# Mutating a nanobody against a bacterial globin

The target is a globin domain-containing protein from Pseudomonadota.

Target sequence: MIADQIVSCLEQVGDRCKDPTALVYERLFSANPEMKPLFIMDGNDAVKGQMLFQVLDGIIDFVGDRRYAETLFLSELINHDIIGVPPRVFSTFFRTIMETFRDIMGADWTAEFDQAWAQLLSDLDEMIREKAEVA

Starting nanobody: QVQLQESGGGLVQAGGSLRLSCAASGTTRRIISMGWYRQAPGKQREWVAGIIGVGMIHYADFVKGRFTISRDNAKNTVFLQMNSLKPEDTAVYYCNRLSGLSLGPLLPWGKGTQVTVSS

Predicted complex (target, then binder):
């Protein structure tokens, strides 16, 4: 159920906005300006876009079979912690994605999308909290 | 077990075009996120393009508008139209689900398809 809504949301967002990378990062940095320096070496959006699409793939796996999403996100938590990005920043990133997609969808954002994303963010936050003590 | 099969590579002169195809078999489940990767001799495999659904698309910076990723909406088949090819595009091209942080075994890698661009 949640998986169908998340996938439907991604497809409908893609119909309206082929590459939401700029919108996601603009929202992230507007609300969290302290995060800008973490991306100082990305002179264009290539690395940011690749990272966003990897996260979206991980989200699709997470709501589905969960074959690799936890391992992927744990690897990213560790790598980002080494460069000074604490694990809770991932919760902020996931929420920023949802908010950006909600804005893209506008009036077409359904209660079912809202419920699915709320459940997804809650589940991801629980995963992060349970796993982040390794750091 | 899902099997990936790349095709459409070949030898082409600089400025030429090729169309790559990737078919996934061994599953009835639609694979929502797919991408193309490439590996030149002596280099690490690198991400080229990704597609989620049929509409959400991102390209690596070196593509610079020369390649177009697409997919058959109803099938686990993804394509890469490669135009204005350069010798530095010479590589074995692979498809998989999107994963740029780990090129580990999300799906078993196919054999790839060789693209060779002569000057």
């Amino acid at each position: 159920m949640i998986a169908d809504q998340i996938v439907s949301c991604l497809e409908q967002v893609g119909d309206r906005c082929k590459d939401p990378t700029a919108l996601v990062y603009e929202r992230l940095f507007s609300a969290n300006p302290e995060m800008k320096p973490l991306f100082i070496m990305d002179g264009n959006d290539a690395v940011k876009g690749q990272m966003l699409f990897q996260v979206l793939d991980g989200i699709i796996d997470f709501v589905g079979d969960r074959r690799y999403a936890e391992t992927l996100f744990l690897s990213e938590l560790i790598n980002h912690d080494i460069i000074g990005v604490p694990p809770r920043v991932f919760s902020t990133f996931f929420r920023t994605i949802m908010e950006t997609f909600r804005d893209i969808m506008g009036a077409d954002w359904t209660a079912e999308f809202d419920q699915a994303w709320a459940q997804l963010l809650s589940d991801l936050d629980e995963m992060i909290r349970e796993k982040a003590e390794v750091a | 077990q899902v099997q990936l099969q790349e095709s459409g590579g070949g030898l082409v002169q600089a400025g030429g075009s090729l169309r790559l195809s990737c078919a996934a078999s061994g599953t009835t489940r639609r694979i929502i996120s797919m991408g193309w990767y490439r590996q030149a001799p002596g280099k690490q495999r690198e991400w080229v393009a990704g597609i989620i659904g049929v509409g959400m698309i991102h390209y690596a910076d070196f593509v610079k508008g020369r390649f177009t990723i697409s997919r058959d909406n109803a099938k686990n088949t993804v394509f890469l139209q490669m135009n204005s090819l350069k010798p530095e595009d010479t590589a074995v091209y692979y498809c998989n689900r999107l994963s740029g942080l780990s090129l580990g075994p999300l799906l078993p890698w196919g054999k790839g398809t060789q693209v060779t661009v002569s000057s």

All structures and binding effects described here are computed predictions, not lab measurements.

## Round 1: Val54Asn and Leu103Gly

With Val54Asn in CDR2 and Leu103Gly in CDR3, the nanobody is predicted to bind better. Neither original residue has a consistent target contact. Asn54 now rests against target Glu11, while Gly103 stays unengaged. A polar amide plausibly suits that acidic neighbour better than valine does, although the mutations are not tested separately. Both carry forward into the template, the running best on which each round builds.

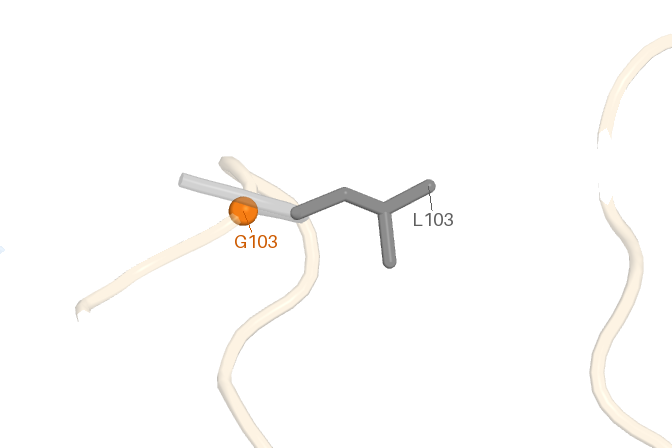
Leu103Gly, with the old side chain gray and the new residue orange; target residues, blue in close-ups, are too distant to appear here. Dashes in these pictures mark polar contacts in a single prediction; the text follows the consensus of the predictions, so the two can differ.

## Round 2: Ser33Thr, Gly50Leu, Gly55Gln and Met56Ala

Ser33Thr in CDR1, combined with Gly50Leu, Gly55Gln and Met56Ala in CDR2, is predicted to bind far worse. No reliable binding mode emerges, so the old contacts are the only guide. Met56 fills a largely nonpolar patch formed by target Leu10, Val13, Gly14, Pro20 and Phe53, which alanine would leave mostly empty. Leucine at position 50 may also crowd target Phe53. The template stays.

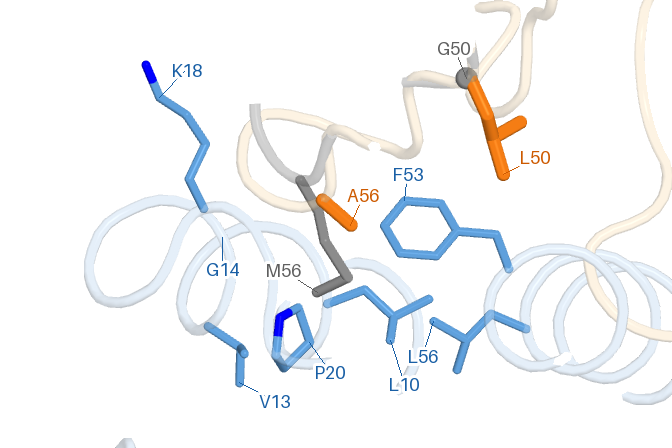
Met56Ala and Gly50Leu overlaid on the template's pose, near target Leu10, Val13, Pro20 and Phe53.

## Round 3: Gly53Arg and Leu101Phe

Pairing Gly53Arg in CDR2 with Leu101Phe in CDR3 makes predicted binding much worse. In the template, Gly53 just grazes target Glu11 and Leu101 leans on target Gln54. Arginine beside a glutamate sounds attractive, but the variant cannot be placed with confidence. Either larger side chain may lack room, and both are dropped.

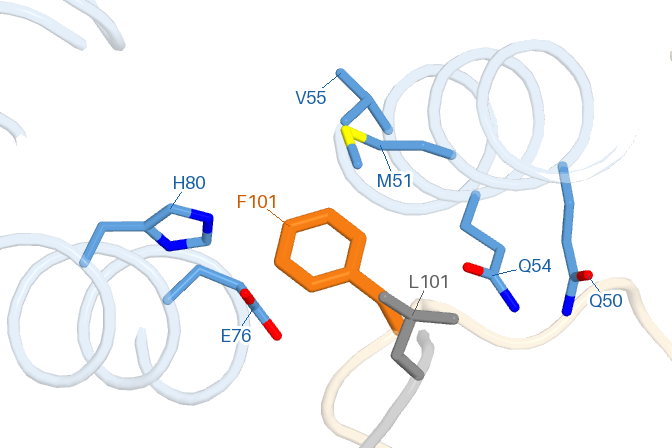
Leu101Phe overlaid on the template's pose, with target Gln50, Met51, Gln54 and Glu76.

## Round 4: Leu98Phe and Leu101Ile

The CDR3 variant carrying Leu98Phe and Leu101Ile is predicted to bind worse. Leu98 lies against target Phe53 and Asp57, whereas Phe98 keeps the first and trades the second for target Gln54. Ile101 only skims target Val47, Met51 and Gln54, where leucine sits firmly on Gln54. A looser CDR3 fit may outweigh a new contact between binder His58 and target Thr21. Neither mutation is kept.

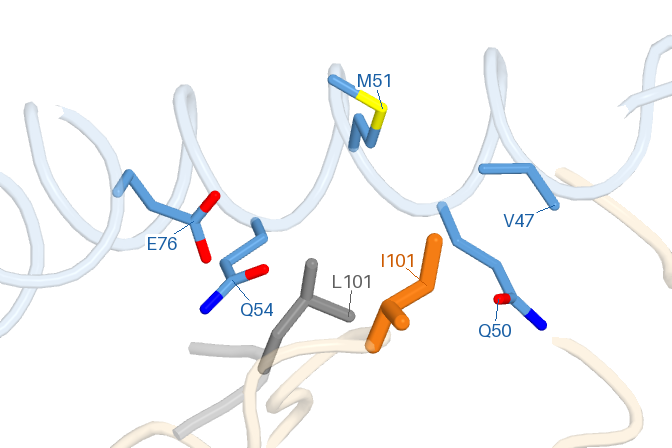
Leu101Ile beside target Val47, Met51 and Gln54.

## Round 5: Gly55Arg and Leu98Ile

Predicted binding is about unchanged by Gly55Arg in CDR2 plus Leu98Ile in CDR3. Gly55 hardly reaches target Gly14 and Lys18, while Arg55 lies along target Gly14 and forms a salt bridge with Asp15. Binder Asn54 also gains a backbone hydrogen bond to target Glu11. Meanwhile Ile98, like Phe98, exchanges target Asp57 for Gln54. Gains and losses may cancel, or each may matter little. The template is retained.

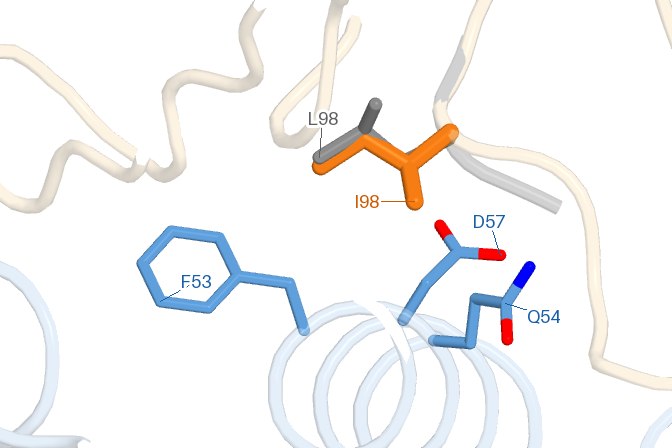
Leu98Ile with target Phe53, Gln54 and Asp57.

## Round 6: Ile52Gly, Arg97Ser, Ser99Arg and Gly104Phe

This round combines Ile52Gly in CDR2 with Arg97Ser, Ser99Arg and Gly104Phe in CDR3, and the result is predicted to bind far worse. It has no dependable pose and is discarded. Glycine removes the side chain that meets target Phe53 and Leu56, and Ser97 cannot replace arginine's salt bridge to target Asp57. Those losses are a likely explanation, though the added bulk at binder positions 99 and 104 could contribute.

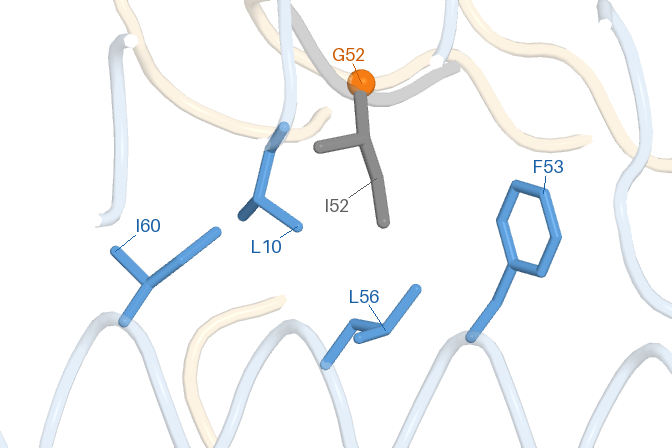
Ile52Gly overlaid on the template's pose, facing target Leu10, Phe53, Leu56 and Ile60.

## Round 7: Ile32Leu, Gly55Val, Met56Leu and Leu101Pro

Spread across the CDRs, Ile32Leu, Gly55Val, Met56Leu and Leu101Pro yield a nanobody predicted to bind much worse. Its placement is uncertain, and the template stands. Ile32 normally touches target Val7 and Ile60, and Met56 occupies the patch around target Val13. Leucine preserves their hydrophobicity but changes their shape, which may spoil a close fit. Val55 and Pro101 could also restrict the loop backbones.

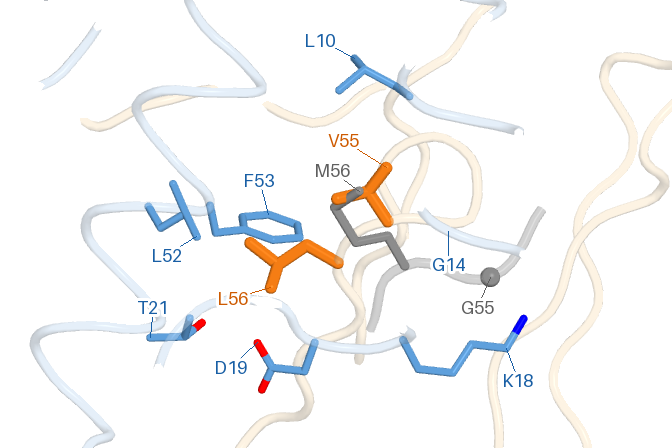
Met56Leu and Gly55Val near target Leu10, Gly14, Lys18 and Phe53.

## Round 8: Arg97Gly, Leu98Tyr, Gly104Ser and Pro105Tyr

Rewriting CDR3 with Arg97Gly, Leu98Tyr, Gly104Ser and Pro105Tyr gives far worse predicted binding. Gly97 cannot form the salt bridge to target Asp57. Bulky tyrosines must also fit where Leu98 meets target Phe53 and where Pro105 meets target Tyr68. With no trustworthy complex to inspect, these remain possible causes only. Nothing carries forward.

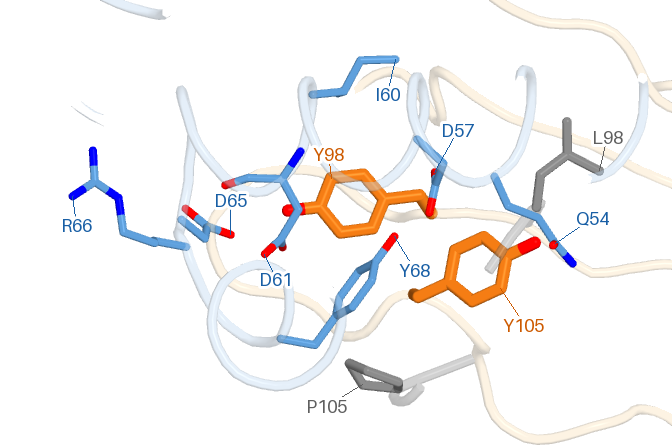
Leu98Tyr and Pro105Tyr overlaid on the template's pose, with target Gln54, Asp57, Asp61 and Tyr68.

## Round 9: Ser33Asp, His58Phe, Tyr59Ser and Pro105Arg

The nanobody is predicted to bind far worse with Ser33Asp in CDR1, His58Phe and Tyr59Ser in CDR2, and Pro105Arg in CDR3. Ser33 hydrogen-bonds to target Asp57, so aspartate there would bring like charges together. Phenylalanine keeps a ring at position 58 but cannot make histidine's hydrogen bond to target Asp19. Either could help explain why no convincing pose appears. The template is unchanged.

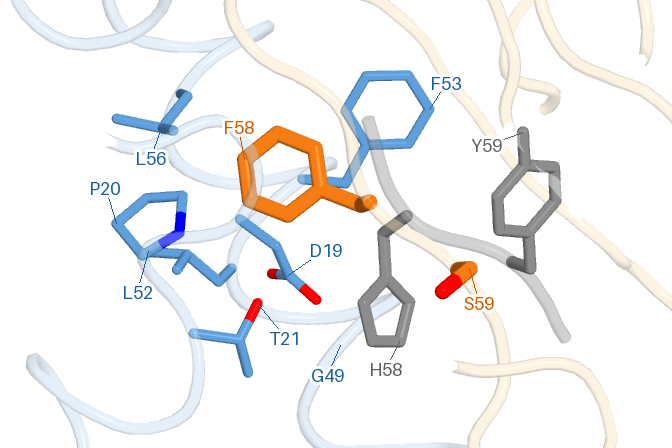
His58Phe and Tyr59Ser with target Asp19, Thr21, Gly49 and Phe53.

## Round 10: Gly55Phe and Ser99Asp

Gly55Phe in CDR2 and Ser99Asp in CDR3 produce a variant predicted to bind much worse. Phe55 does gain contact with target Gly14, Lys18 and Pro20, but the whole nanobody shifts. Met56 loses target Leu10 and Val13 while picking up Leu52, and framework Trp47 leaves target Gln50.

Asp99 gives up serine's backbone hydrogen bond to target Gln54 and sits loosely by target Asp57 and Tyr68, where charge repulsion is plausible. New local contacts can evidently accompany a poorer overall fit, and the pair is dropped.

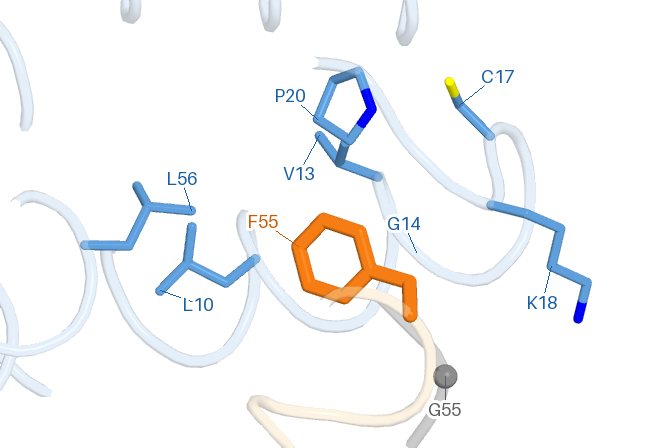
Gly55Phe beside target Gly14, Lys18 and Pro20.

## Round 11: Ser33Thr, Ile52Leu, Arg97Lys and Ser99Thr

Together, Ser33Thr, Ile52Leu, Arg97Lys and Ser99Thr, which span all the CDRs, leave the nanobody predicted to bind far worse. Each is chemically conservative, but each alters an engaged residue: Ser33 and Arg97 hold target Asp57, Ile52 meets target Phe53 and Leu56, and Ser99 bonds to target Gln54. The lack of a reliable pose suggests that reach and branching matter at one or more of these sites. The template stays.

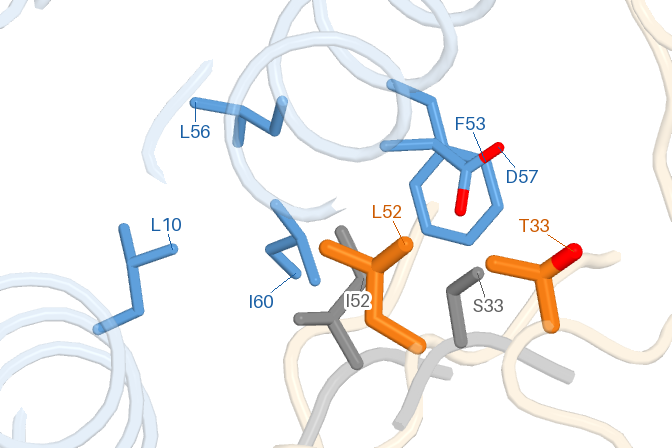
Ile52Leu and Ser33Thr with target Phe53, Leu56 and Asp57.

## Round 12: Leu98Met and Ser99Thr

With Leu98Met and Ser99Thr side by side in CDR3, the design is predicted to bind worse. Met98 retains target Phe53 but loses Asp57. Thr99 leans on target Tyr68 and no longer makes the backbone hydrogen bond to target Gln54. This stretch of loop probably sits less snugly on the target helix, and neither mutation is adopted.

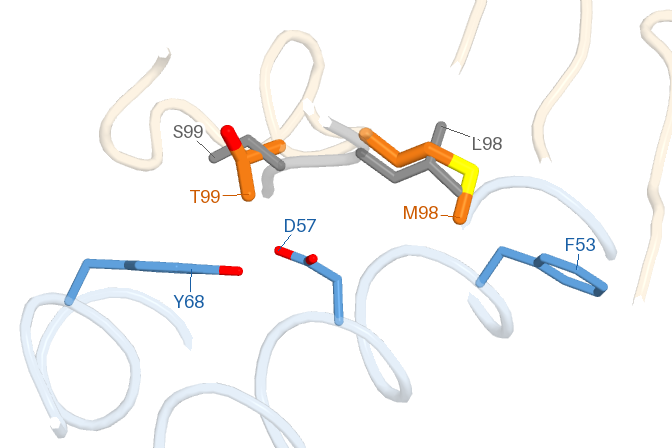
Leu98Met and Ser99Thr near target Phe53, Asp57 and Tyr68.

## Round 13: Arg30Tyr and Arg97Tyr

For Arg30Tyr in CDR1 with Arg97Tyr in CDR3, the prediction is far worse binding. Arg30 pairs with target Glu11 and Arg97 with target Asp57, and neutral tyrosine can reproduce neither salt bridge. The variant finds no credible placement and is set aside. Charge pairing looks important, though the arginines' separate contributions are unknown.

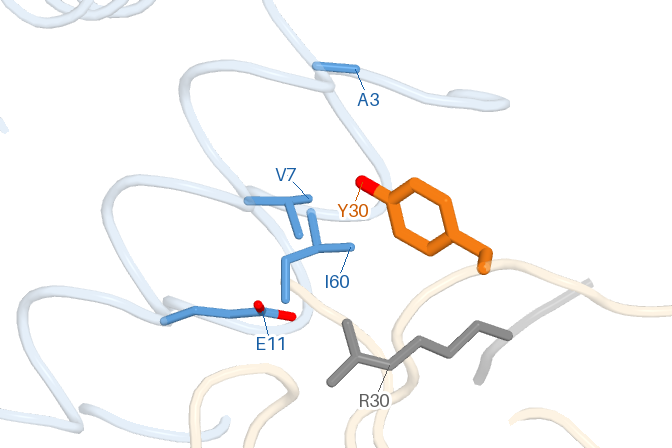
Arg30Tyr overlaid on the template's pose, near target Val7, Glu11 and Ile60.

## Round 14: Arg29Ser, Gly55Ser, Gly103Leu and Leu106Phe

Arg29Ser in CDR1, Gly55Ser in CDR2, and Gly103Leu and Leu106Phe in CDR3 give a design predicted to bind far better. Ser55 settles against target Gly14 and Asp15, hydrogen-bonding to the latter with little added bulk. Positions 103 and 106, previously unengaged, join the interface. Leu103 contacts target Tyr68, Thr71 and Leu72, while Phe106 lies against target Tyr68 and Thr71 and makes a backbone hydrogen bond to target Arg67.

Their neighbours adjust too. Arg97 gains a hydrogen bond to target Tyr68, and Ser99 bonds to target Asp57 and touches Leu72. Ser29 gives up a salt bridge to target Asp65, Leu101 leaves target Gln54, and Pro105 leaves target Tyr68.

Covering the nonpolar surface around target Tyr68 is a plausible source of the gain, but no mutation is isolated. Leu103 restores the starting residue, which initially has no steady contact, so its role seems to depend on its surroundings. This variant becomes the template.

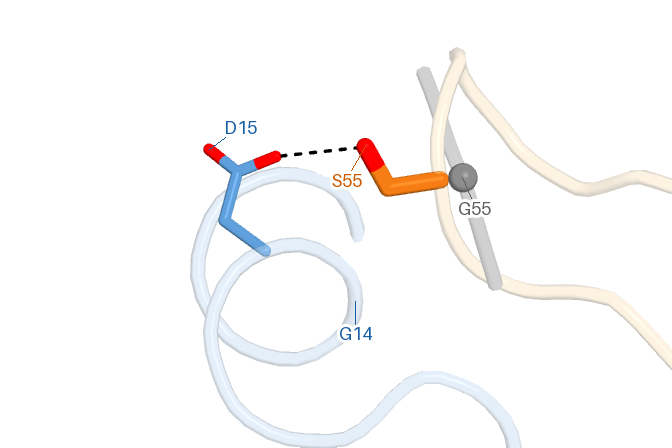
Gly55Ser with target Gly14 and Asp15.

## Round 15: Ser99Ala and Ser102Arg

Adding Ser99Ala and Ser102Arg to CDR3 leaves predicted binding about level with the new template. Ala99 loses the side-chain hydrogen bond to target Asp57 but keeps the backbone bond and the contact with target Leu72, and binder Leu98 gains its own backbone bond to that aspartate. Arg102 preserves serine's contacts with target Gln54 and Glu76, reaches target Leu72 and Leu77, and forms a salt bridge with target Asp81. The cost of ordering and desolvating arginine may offset these additions. The template is kept.

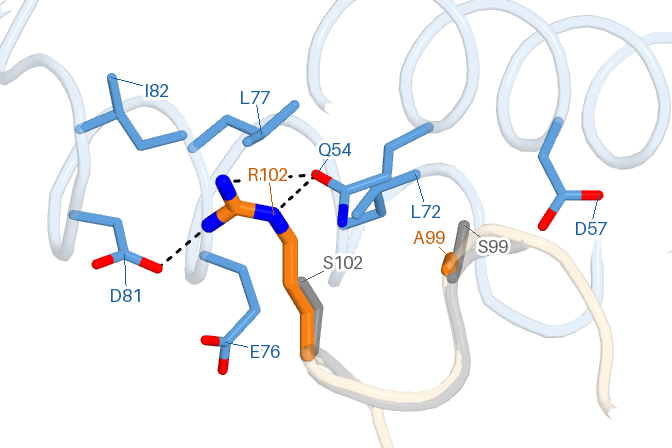
Ser102Arg and Ser99Ala with target Gln54, Asp57, Leu72, Glu76 and Asp81.

## Round 16: Ser99Ala and Phe106Leu

The CDR3 pair Ser99Ala and Phe106Leu is predicted to bind about as well as the template. Ala99 behaves as before, again with Leu98 gaining a backbone bond to target Asp57. Leu106 keeps target Thr71 but loses Tyr68 and the bond to Arg67. Neither the serine hydroxyl nor the phenylalanine ring appears essential here, but the template stays as it is.

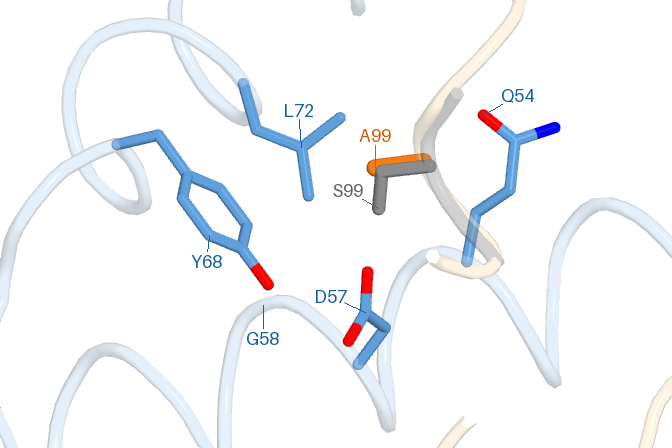
Ser99Ala among target Gln54, Asp57, Tyr68 and Leu72.

## Round 17: Arg30Tyr and Leu98Met

Carrying Arg30Tyr in CDR1 and Leu98Met in CDR3, the nanobody is predicted to bind much worse. Tyr30 replaces the salt bridge to target Glu11 with a hydrogen bond, and Met98 again holds target Phe53 without Asp57. Binder Ser99 also loses its bonds to target Asp57 and its contact with Leu72. New contacts, including Leu101 with target Leu72 and Pro105 with target Tyr68, apparently do not compensate. Both mutations are rejected.

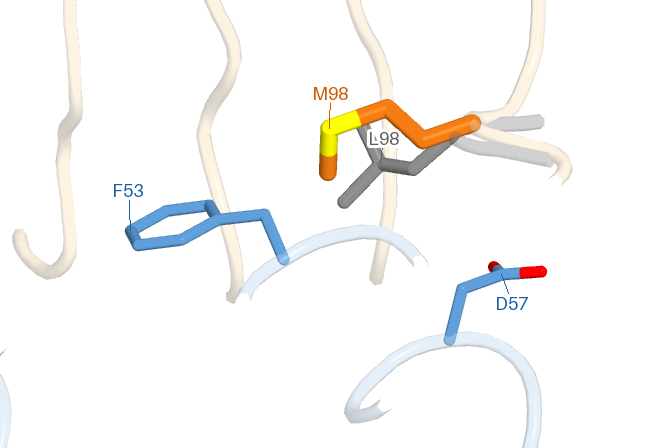
Leu98Met beside target Phe53 and Asp57.

## What this target wants from a binder

The best design comes from round 14 and is predicted to bind far better than the start. Its net mutations are Arg29Ser, Val54Asn, Gly55Ser and Leu106Phe.

Final nanobody: QVQLQESGGGLVQAGGSLRLSCAASGTTSRIISMGWYRQAPGKQREWVAGIIGNSMIHYADFVKGRFTISRDNAKNTVFLQMNSLKPEDTAVYYCNRLSGLSLGPFLPWGKGTQVTVSS

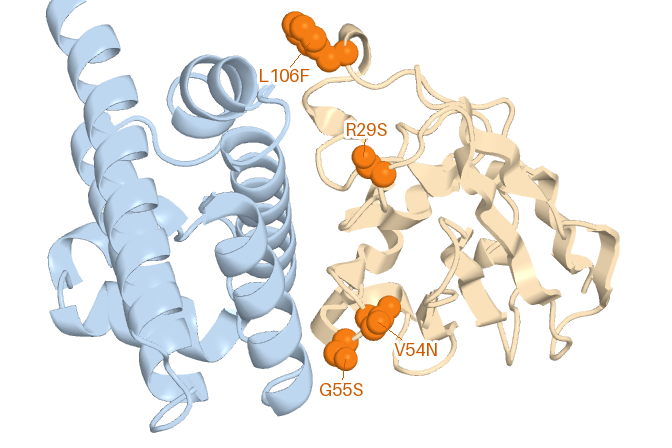
The final complex, with the target pale blue, the nanobody pale orange and side chains that differ from the start as orange spheres.

The predictions favor complementary partners for the target's acidic residues: binder Arg30 for Glu11, Ser33 and Arg97 for Asp57, His58 for Asp19, and Ser55 for Asp15. They also favor closely fitted hydrophobic side chains, with binder Ile52, Met56 and Leu98 around target Phe53, and Ile32 against target Val7 and Ile60. In the best model, binder Leu103 and Phe106 extend that coverage to the surface around target Tyr68 and Thr71.

There is some latitude in CDR3, where Ala99, Arg102 and Leu106 are tolerated in the combinations tried. The predictions argue against replacing Arg30 or Arg97, putting acidic residues near target Asp57, or shrinking or reshaping Ile52 and Met56. Position 98 is best left as leucine, with isoleucine the only substitute seen in a variant that holds level. Because every round changes several residues, these preferences are inferences from combinations.